The target is a nucleic acid-binding domain protein from Pediococcus.

Target sequence: MRDALKQIGNKERGTYVGVVSRLGYKTGYNGHGKPTFLIINLTDINGNLVADHLWINYTKQFQSLGILATGDEVQFNARVSSYLKGYQGNDSTIRKKHPIQYDYKLEYPSKVRLLTKRKLQSVPETNWEFLQYILEENKDFYLKRAKNSQ

Starting minibinder: NREIIRRLNRKLDFLKRQGPEYSGSSAAAAFFLLALDLSKDPSIRNDPEFQDFMERMAAFLQQLEDDDSDDDW

Computed backbone of the complex, before any changes:
């Protein structure tokens, strides 16, 4: 649970900084997906850690920064929102181990900035093309998991 | 191609029912890599049903990783 975000609450917008780790993709409204990115070491304007990691919607504002890469530092304004996490299937044993509960995230980004100086690459023109790019970029991540002895 | 996509959807639905420990396994990762390889075939990649499957698969993968600190790699 992201207690720091819970304490900030949804009343006011804050300014945050974090480091890009990976790209992702999630189901959006009407079941159609949209790109995301994983940010780590999320801090507020005072330098206080507010989350160790958080998935951020790759909105049009972030897409204007181009393709974000591992190690990029981004700054943005946002509002805290709640969401439900946990196992959503119907197996009661698994649900007991991974219960559905509220957690907290950042939404409605504005004033987005890429603090890292590097050459920008435009994002793909369609979400489908962007998804293909994201999955290919994550290929090594999944190759490592496929080879894991677990 | 329709049979392949049907099999992919059945496997994804199976993985969704197993919970995060099995869906994070090396066997599940191999399934995701297979789907990515299939996307190299234009006849499959351009099929709207395959595109819907890939979106559902990608969203499921991120959901597994959200707040799942015990699956570090």
């Amino acid at each position: 649970m992201r207690d720091a975000l819970k304490q900030i609450g949804n009343k006011e917008r804050g300014t945050y900084v974090g480091v890009v780790s990976r790209l992702g993709y999630k189901t959006g409204y009407n079941g159609h997906g949209k790109p995301t990115f994983l940010i780590i070491n999320l801090t507020d304007i005072n330098g206080n850690l507010v989350a160790d990691h958080l998935w951020i919607n790759y909105t049009k504002q972030f897409q204007s920064l181009g393709i974000l890469a591992t190690g990029d530092e981004v700054q943005f304004n946002a509002r805290v929102s709640s969401y439900l996490k946990g196992y959503q299937g119907n197996d009661s044993t698994i649900r007991k181990k991974h219960p559905i509960q509220y957690d907290y995230k950042l939404e409605y980004p504005s004033k987005v900035r890429l603090l890292t100086k590097r050459k920008l690459q435009s994002v793909p023109e369609t979400n489908w093309e962007f998804l293909q790019y994201i999955l290919e970029e994550n290929k090594d991540f999944y190759l490592k998991r496929a080879k894991n002895s677990q | 191609n329709r049979e392949i996509i049907r099999r992919l959807n059945r496997k994804l639905d199976f993985l969704k029912r197993q919970g995060p420990e099995y869906s994070g396994s090396s066997a599940a990762a191999a399934f995701f890599l297979l789907a990515l390889d299939l996307s190299k075939d234009p006849s499959i990649r351009n099929d709207p049903e395959f595109q819907d499957f890939m979106e559902r698969m990608a969203a499921f993968l991120q959901q597994l990783e959200d707040d799942d600190s015990d699956d570090d790699w």

Every structure and outcome described here is computed rather than measured.

## Trial 1: F50V and Q51I

Problem: The starting design is the first reference. Binder residues F50 and Q51, in helix 4, rest against the target's W128. What do F50V and Q51I do?

Solution: The pair is predicted to diminish binding. I51 still meets W128, but V50 has no steady contact. Valine is probably too short to replace an aromatic ring against this tryptophan.

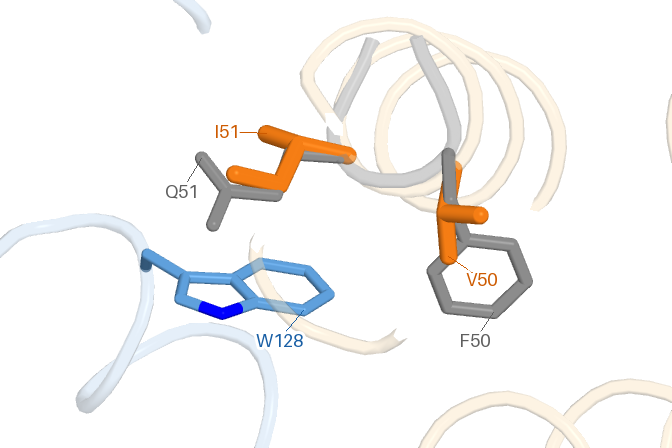
F50V and Q51I near target W128, with old side chains gray, new ones orange and target residues blue. These views use one predicted model apiece and draw its polar contacts as dashes; the discussion ignores those that don't recur across predictions.

## Trial 2: P20M, S25N and Q62D

Problem: Binder P20 touches target H98, and S25 grazes target R145. Binder Q62 hydrogen-bonds to the target's Y25 backbone and T36, and lies against W55. How do P20M, S25N and Q62D fare?

Solution: They score far below the reference, and the binder cannot be placed reliably. Aspartate may be too short for glutamine's hydrogen bonds, though any of the substitutions could contribute.

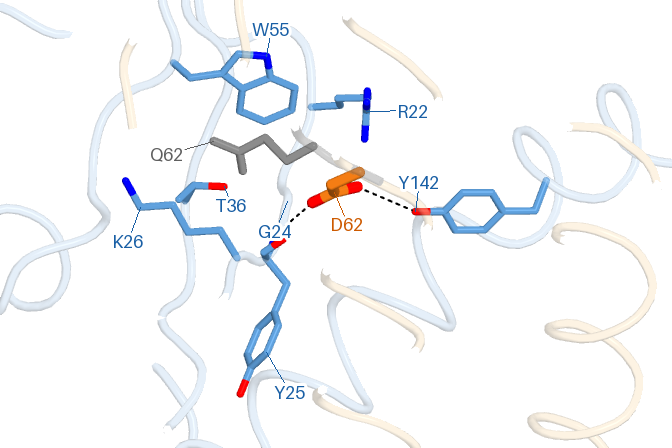
Q62D with target residues including Y25, T36 and W55.

## Trial 3: L36D, M54R and E55D

Problem: Binder L36 contacts target L135 and K139, and M54 contacts target W128. Binder E55 lies against the target's Y25 and L131, hydrogen-bonding to Y25 and the G33 backbone. What follows from L36D, M54R and E55D?

Solution: The design underperforms badly in silico, with no dependable binding arrangement. Charges replacing hydrophobic side chains probably suit this greasy surface poorly, and a shorter acid at 55 may miss its partners.

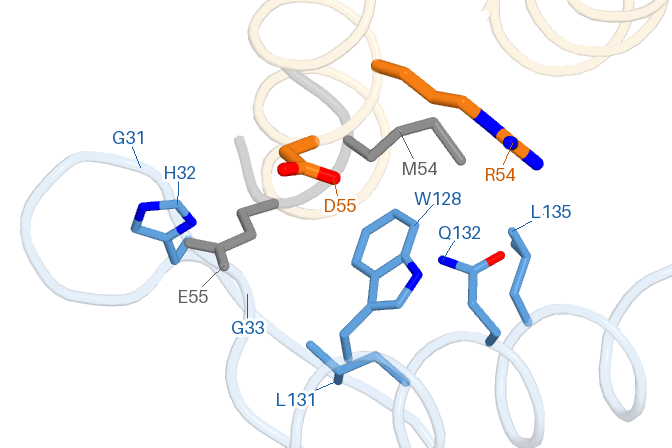
M54R and E55D near target G33, W128 and L131.

## Trial 4: A29V and R45P

Problem: Binder A29, in helix 2, sits against target R145 and A146, while R45, in helix 3, skims target W128. Do A29V and R45P matter?

Solution: The computed result is about level, so the reference stays. V29 contacts target Y142 and A146, and P45 remains peripheral. Position 29 appears to have room for a slightly larger side chain.

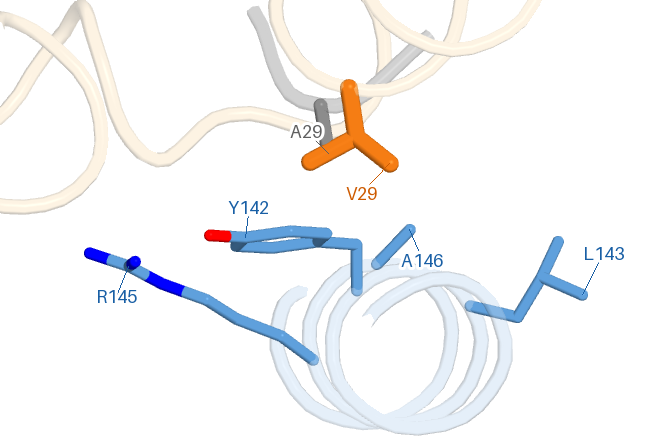
A29V beside target Y142, L143, R145 and A146.

## Trial 5: D66E and W73Y

Problem: Binder D66 touches target W55 and Y83, with a hydrogen bond to Y83 and a salt bridge to target R2. The binder's terminal W73 brushes target R145. What comes of D66E and W73Y?

Solution: The pair is predicted to boost binding, and both substitutions enter the reference. Of the old partners, E66 keeps only W55, while Y73 lightly touches target M1 and D3. These contacts do not explain the gain.

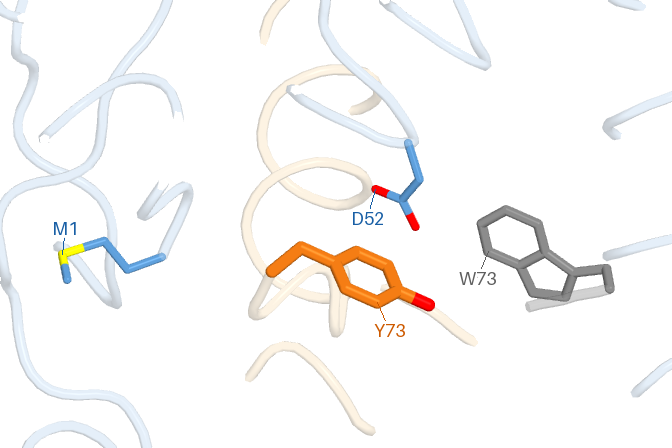
W73Y near target M1 and D52, with the old binder laid onto the new pose.

## Trial 6: G19V and Q62L

Problem: Binder G19 grazes target Y87 and I94, and Q62 hydrogen-bonds to target Y25 and T36. How does the design respond to G19V and Q62L?

Solution: It scores about the same, and neither substitution is kept. V19 makes no lasting contact. The binder shifts, and L62 meets target G24, N138 and Y142. Hydrophobic packing may compensate for the lost hydrogen bonds.

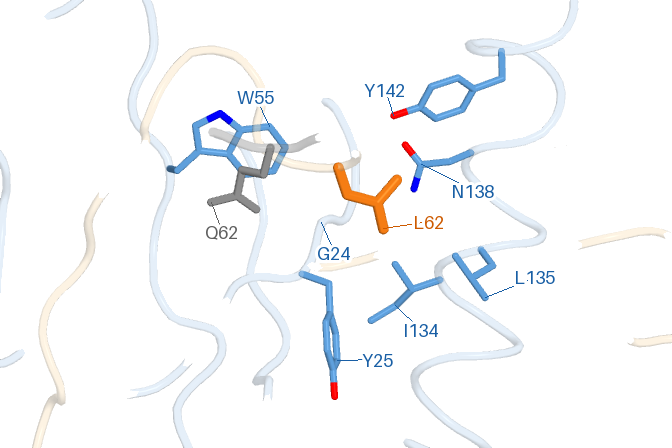
Q62L among target residues including G24, N138 and Y142.

## Trial 7: R17H, L33R and Y73E

Problem: Binder R17 makes a backbone hydrogen bond with target Y87, L33 lies against target Y142 and L143, and Y73 skims target M1 and D3. What is the effect of R17H, L33R and Y73E?

Solution: The set is computed to be strongly unfavorable. H17 and E73 have no steady partners, and R33 retains only L143. Binder A29 also loses target Y142. A charge at 33 plausibly disrupts this hydrophobic patch.

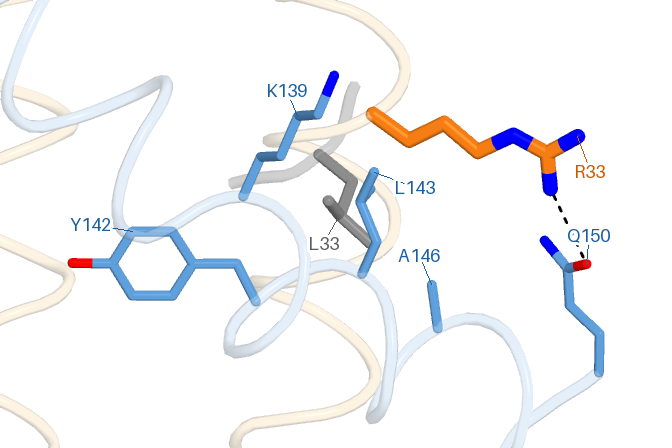
L33R near target K139, Y142, L143 and A146.

## Trial 8: R17W, P20L and E55Y

Problem: Binder R17 bonds with target Y87, P20 touches target H98, and E55 reaches target Y25, G33 and L131. Where do R17W, P20L and E55Y leave the design?

Solution: It scores below the reference. Y55 contacts target Y25, N127, W128 and L131 and hydrogen-bonds to the W128 backbone. However, W17 and L20 lose their partners, and binder E21 loses its bond to H98. Those losses may outweigh the tyrosine's packing.

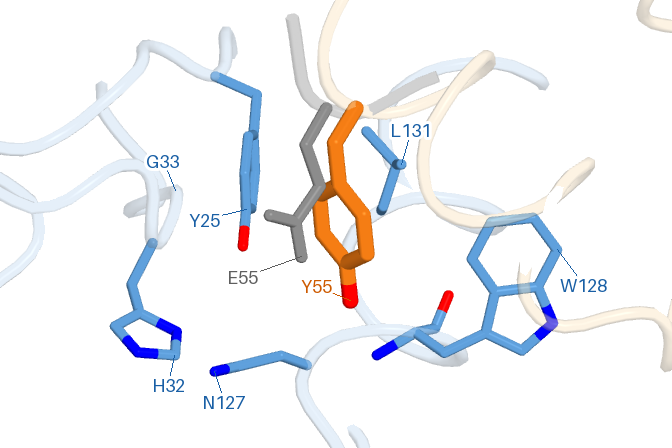
E55Y with target Y25, N127, W128 and L131.

## Trial 9: L33D and D67N

Problem: Binder L33 covers target Y142 and L143, while D67 touches target G86 and hydrogen-bonds to its backbone. How do L33D and D67N compare with the reference?

Solution: They underperform in silico. N67 preserves the G86 contacts, but D33, like arginine earlier, loses Y142. The likelier cost is at 33, where either charge seems a poor substitute for leucine.

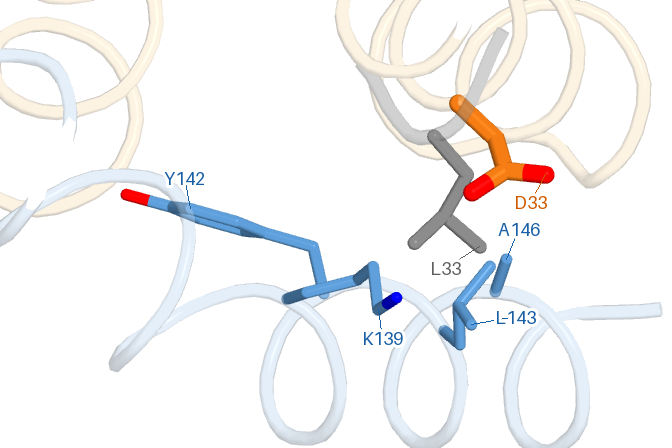
L33D beside target K139, Y142, L143 and A146.

## Trial 10: L61E and E66I

Problem: Binder L61 leans on target Y142, and E66 on target W55. What happens with L61E and E66I?

Solution: Predicted binding diminishes sharply. Both contacts survive, and E61 adds a salt bridge to target R145, but the binder shifts and its R17 loses target Y87. Burying an acid beside Y142 may cost more than the bridge returns, although I66 could also be responsible.

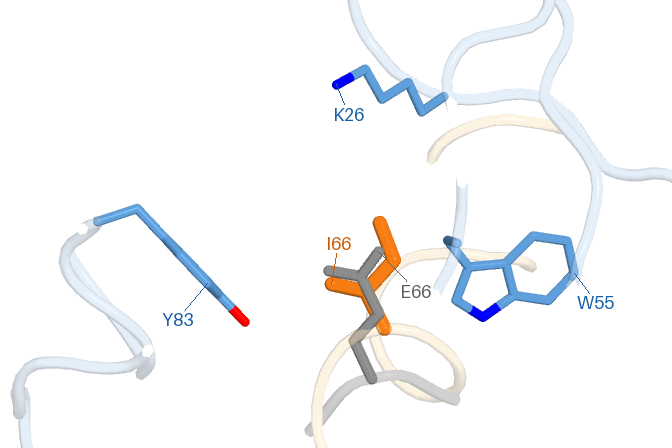
E66I near target K26, W55 and Y83.

## Trial 11: A29Q and D72I

Problem: In the reference, binder A29 nestles against target Y142, R145 and A146, and D72 hydrogen-bonds to the backbone of target M1. What do A29Q and D72I bring?

Solution: The pair is computed to be unfavorable. The binder moves, Q29 loses Y142, and I72 finds no steady partner. Glutamine may be too long where valine fits, and isoleucine's side chain cannot hydrogen-bond.

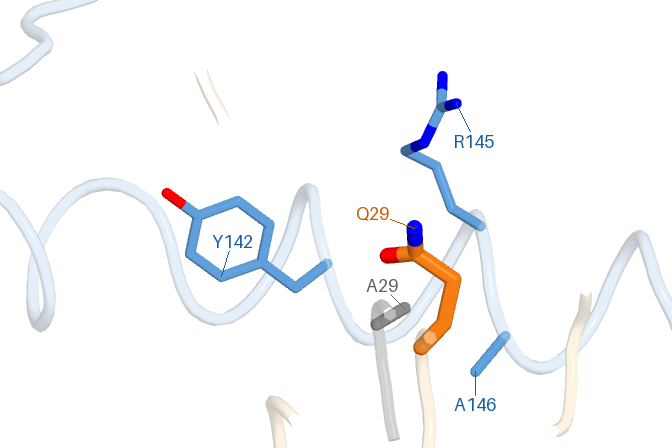
A29Q against target Y142, R145 and A146.

## Trial 12: E21R and E66D

Problem: Binder E21 hydrogen-bonds to target H98, and E66 rests on target W55. How does E21R fare alongside E66D, which restores the starting residue?

Solution: The design scores below the reference. D66 keeps W55 and hydrogen-bonds to it, but R21 loses H98, and binder R17 and G24 lose their backbone bonds to the target. The loop around 21 may be less well anchored, though the reversal at 66 could also matter.

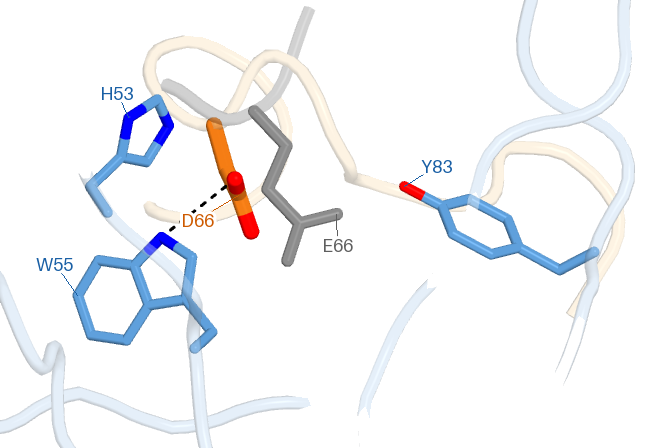
E66D with target H53, W55 and Y83.

## Trial 13: S26A, Q63E and D67N

Problem: Binder S26 touches target A146 and S149, Q63 brushes target G86 and Q88, and D67 bonds to G86. What results from S26A, Q63E and D67N?

Solution: Predicted binding is essentially unchanged, and the reference stands. A26 keeps both partners, E63 has no steady contact, and N67 only grazes target K85 and G86. The serine hydroxyl at 26 appears dispensable.

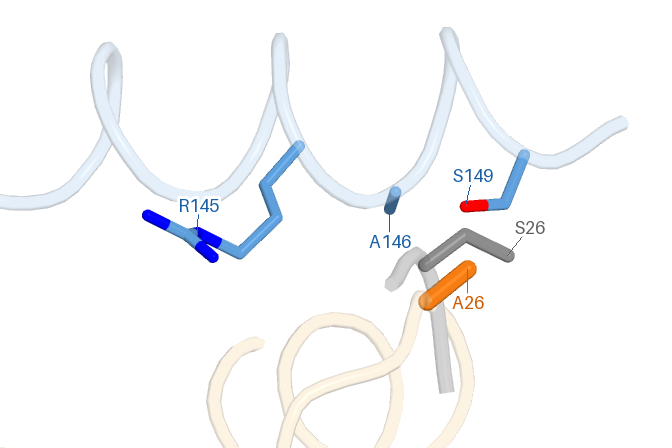
S26A near target R145, A146 and S149.

## Trial 14: L36Y and Q62D

Problem: Binder L36 contacts target K139, and Q62 engages target Y25, T36 and W55. How do L36Y and Q62D perform together?

Solution: They underperform by a wide margin in silico. Y36 touches target L135 and K139 and hydrogen-bonds to E136. D62 trades its partners for a salt bridge with target R22 and a hydrogen bond to Y142, and the binder shifts. Both designs carrying D62 fall far behind, suggesting that a short acid suits this site poorly, though it is never tested alone.

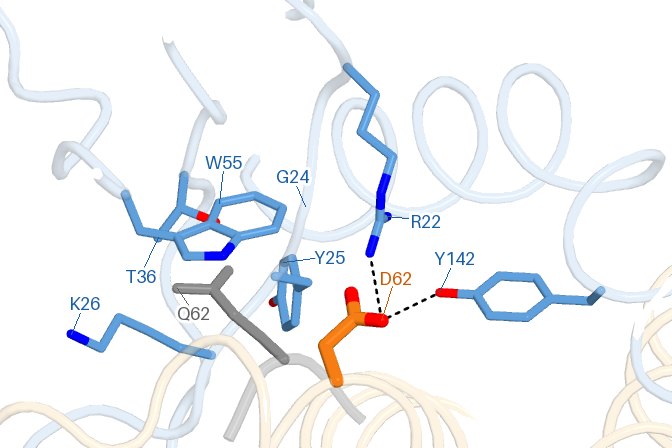
Q62D among target R22, Y25, T36, W55 and Y142.

## Trial 15: F32M, L36M and D67N

Problem: Binder F32 lies against target L135 and Y142, L36 against target K139, and D67 against target G86. What do F32M, L36M and D67N do?

Solution: This design outperforms the reference in silico and replaces it, carrying all three substitutions forward. M32 and N67 keep the old contacts, while M36 spans target L135, K139 and Y142. Flexible, hydrophobic methionines may mold better to this helical surface, but no substitution can be credited individually.

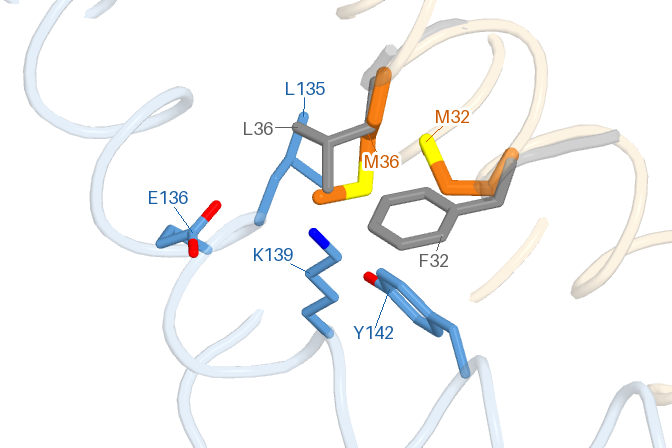
F32M and L36M beside target L135, E136, K139 and Y142.

## Trial 16: E55V and E65Y

Problem: Binder E55 touches target Y25 and L131 and bonds to the G33 backbone. Binder E65 forms a salt bridge with target R22 and lies against F141. What follows from E55V and E65Y?

Solution: The substitutions are predicted to diminish binding. The binder shifts, with V55 meeting target Y25, T27 and G33, and Y65 meeting target Y142, R145 and A146. The new contacts apparently fail to replace the glutamates' hydrogen bond and salt bridge.

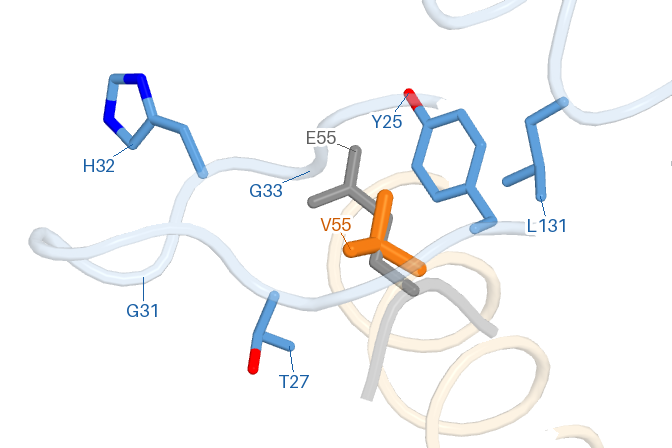
E55V near target Y25, T27, G33 and L131.

## Trial 17: A29N, A30Q and D71I

Problem: Binder A29 contacts target Y142, R145 and A146, A30 skims A146, and D71 has no steady partner. How do A29N, A30Q and D71I fare?

Solution: They score on a par with the reference and are not kept. N29 retains its partners, Q30 hydrogen-bonds to the A146 backbone, and I71 reaches target F141 and R145. Losses elsewhere, including binder D70's salt bridge with target K85, may offset these gains.

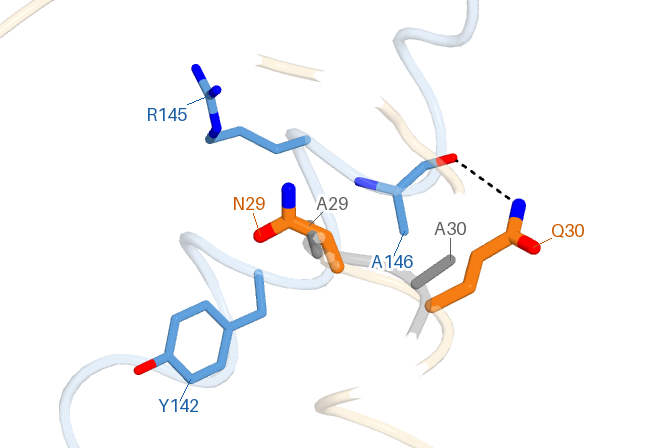
A29N and A30Q beside target Y142, R145 and A146.

## What the predictions favor

The best design comes from trial 15 and carries F32M, L36M, D66E, D67N and W73Y. It scores far above the start, with a confidently predicted interface.

Final sequence: NREIIRRLNRKLDFLKRQGPEYSGSSAAAAFMLLAMDLSKDPSIRNDPEFQDFMERMAAFLQQLEENDSDDDY

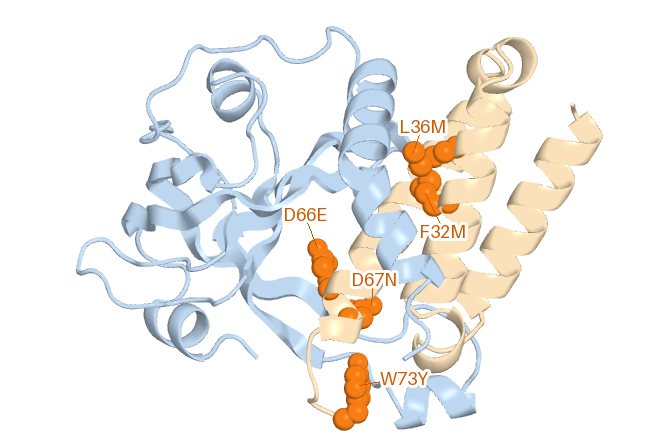
The final complex, with the target pale blue, the binder pale orange and side chains that differ from the start as orange spheres.

The predictions favor hydrophobic side chains along the target's L135, Y142 and L143: methionine at binder positions 32 and 36, and leucine at 33 and 61. A compact residue at binder 29 fits beside target Y142, and binder F50 and M54 cover target W128.

Longer polar side chains suit the target's strands. Binder E55 reaches the target's G33 backbone, Q62 bonds to Y25 and T36, E65 pairs with R22, and E66 rests on W55, although leucine is tolerated at 62. Binder R17, P20 and E21 hold the target's loop residues Y87 and H98.

Since the substitutions come in groups, the warnings are inferences: avoid charges at binder 33, 36, 54 and 61, aspartate at 62, and changes that release the loop contacts. New contacts alone do not ensure better predicted binding, especially when the binder shifts to make them.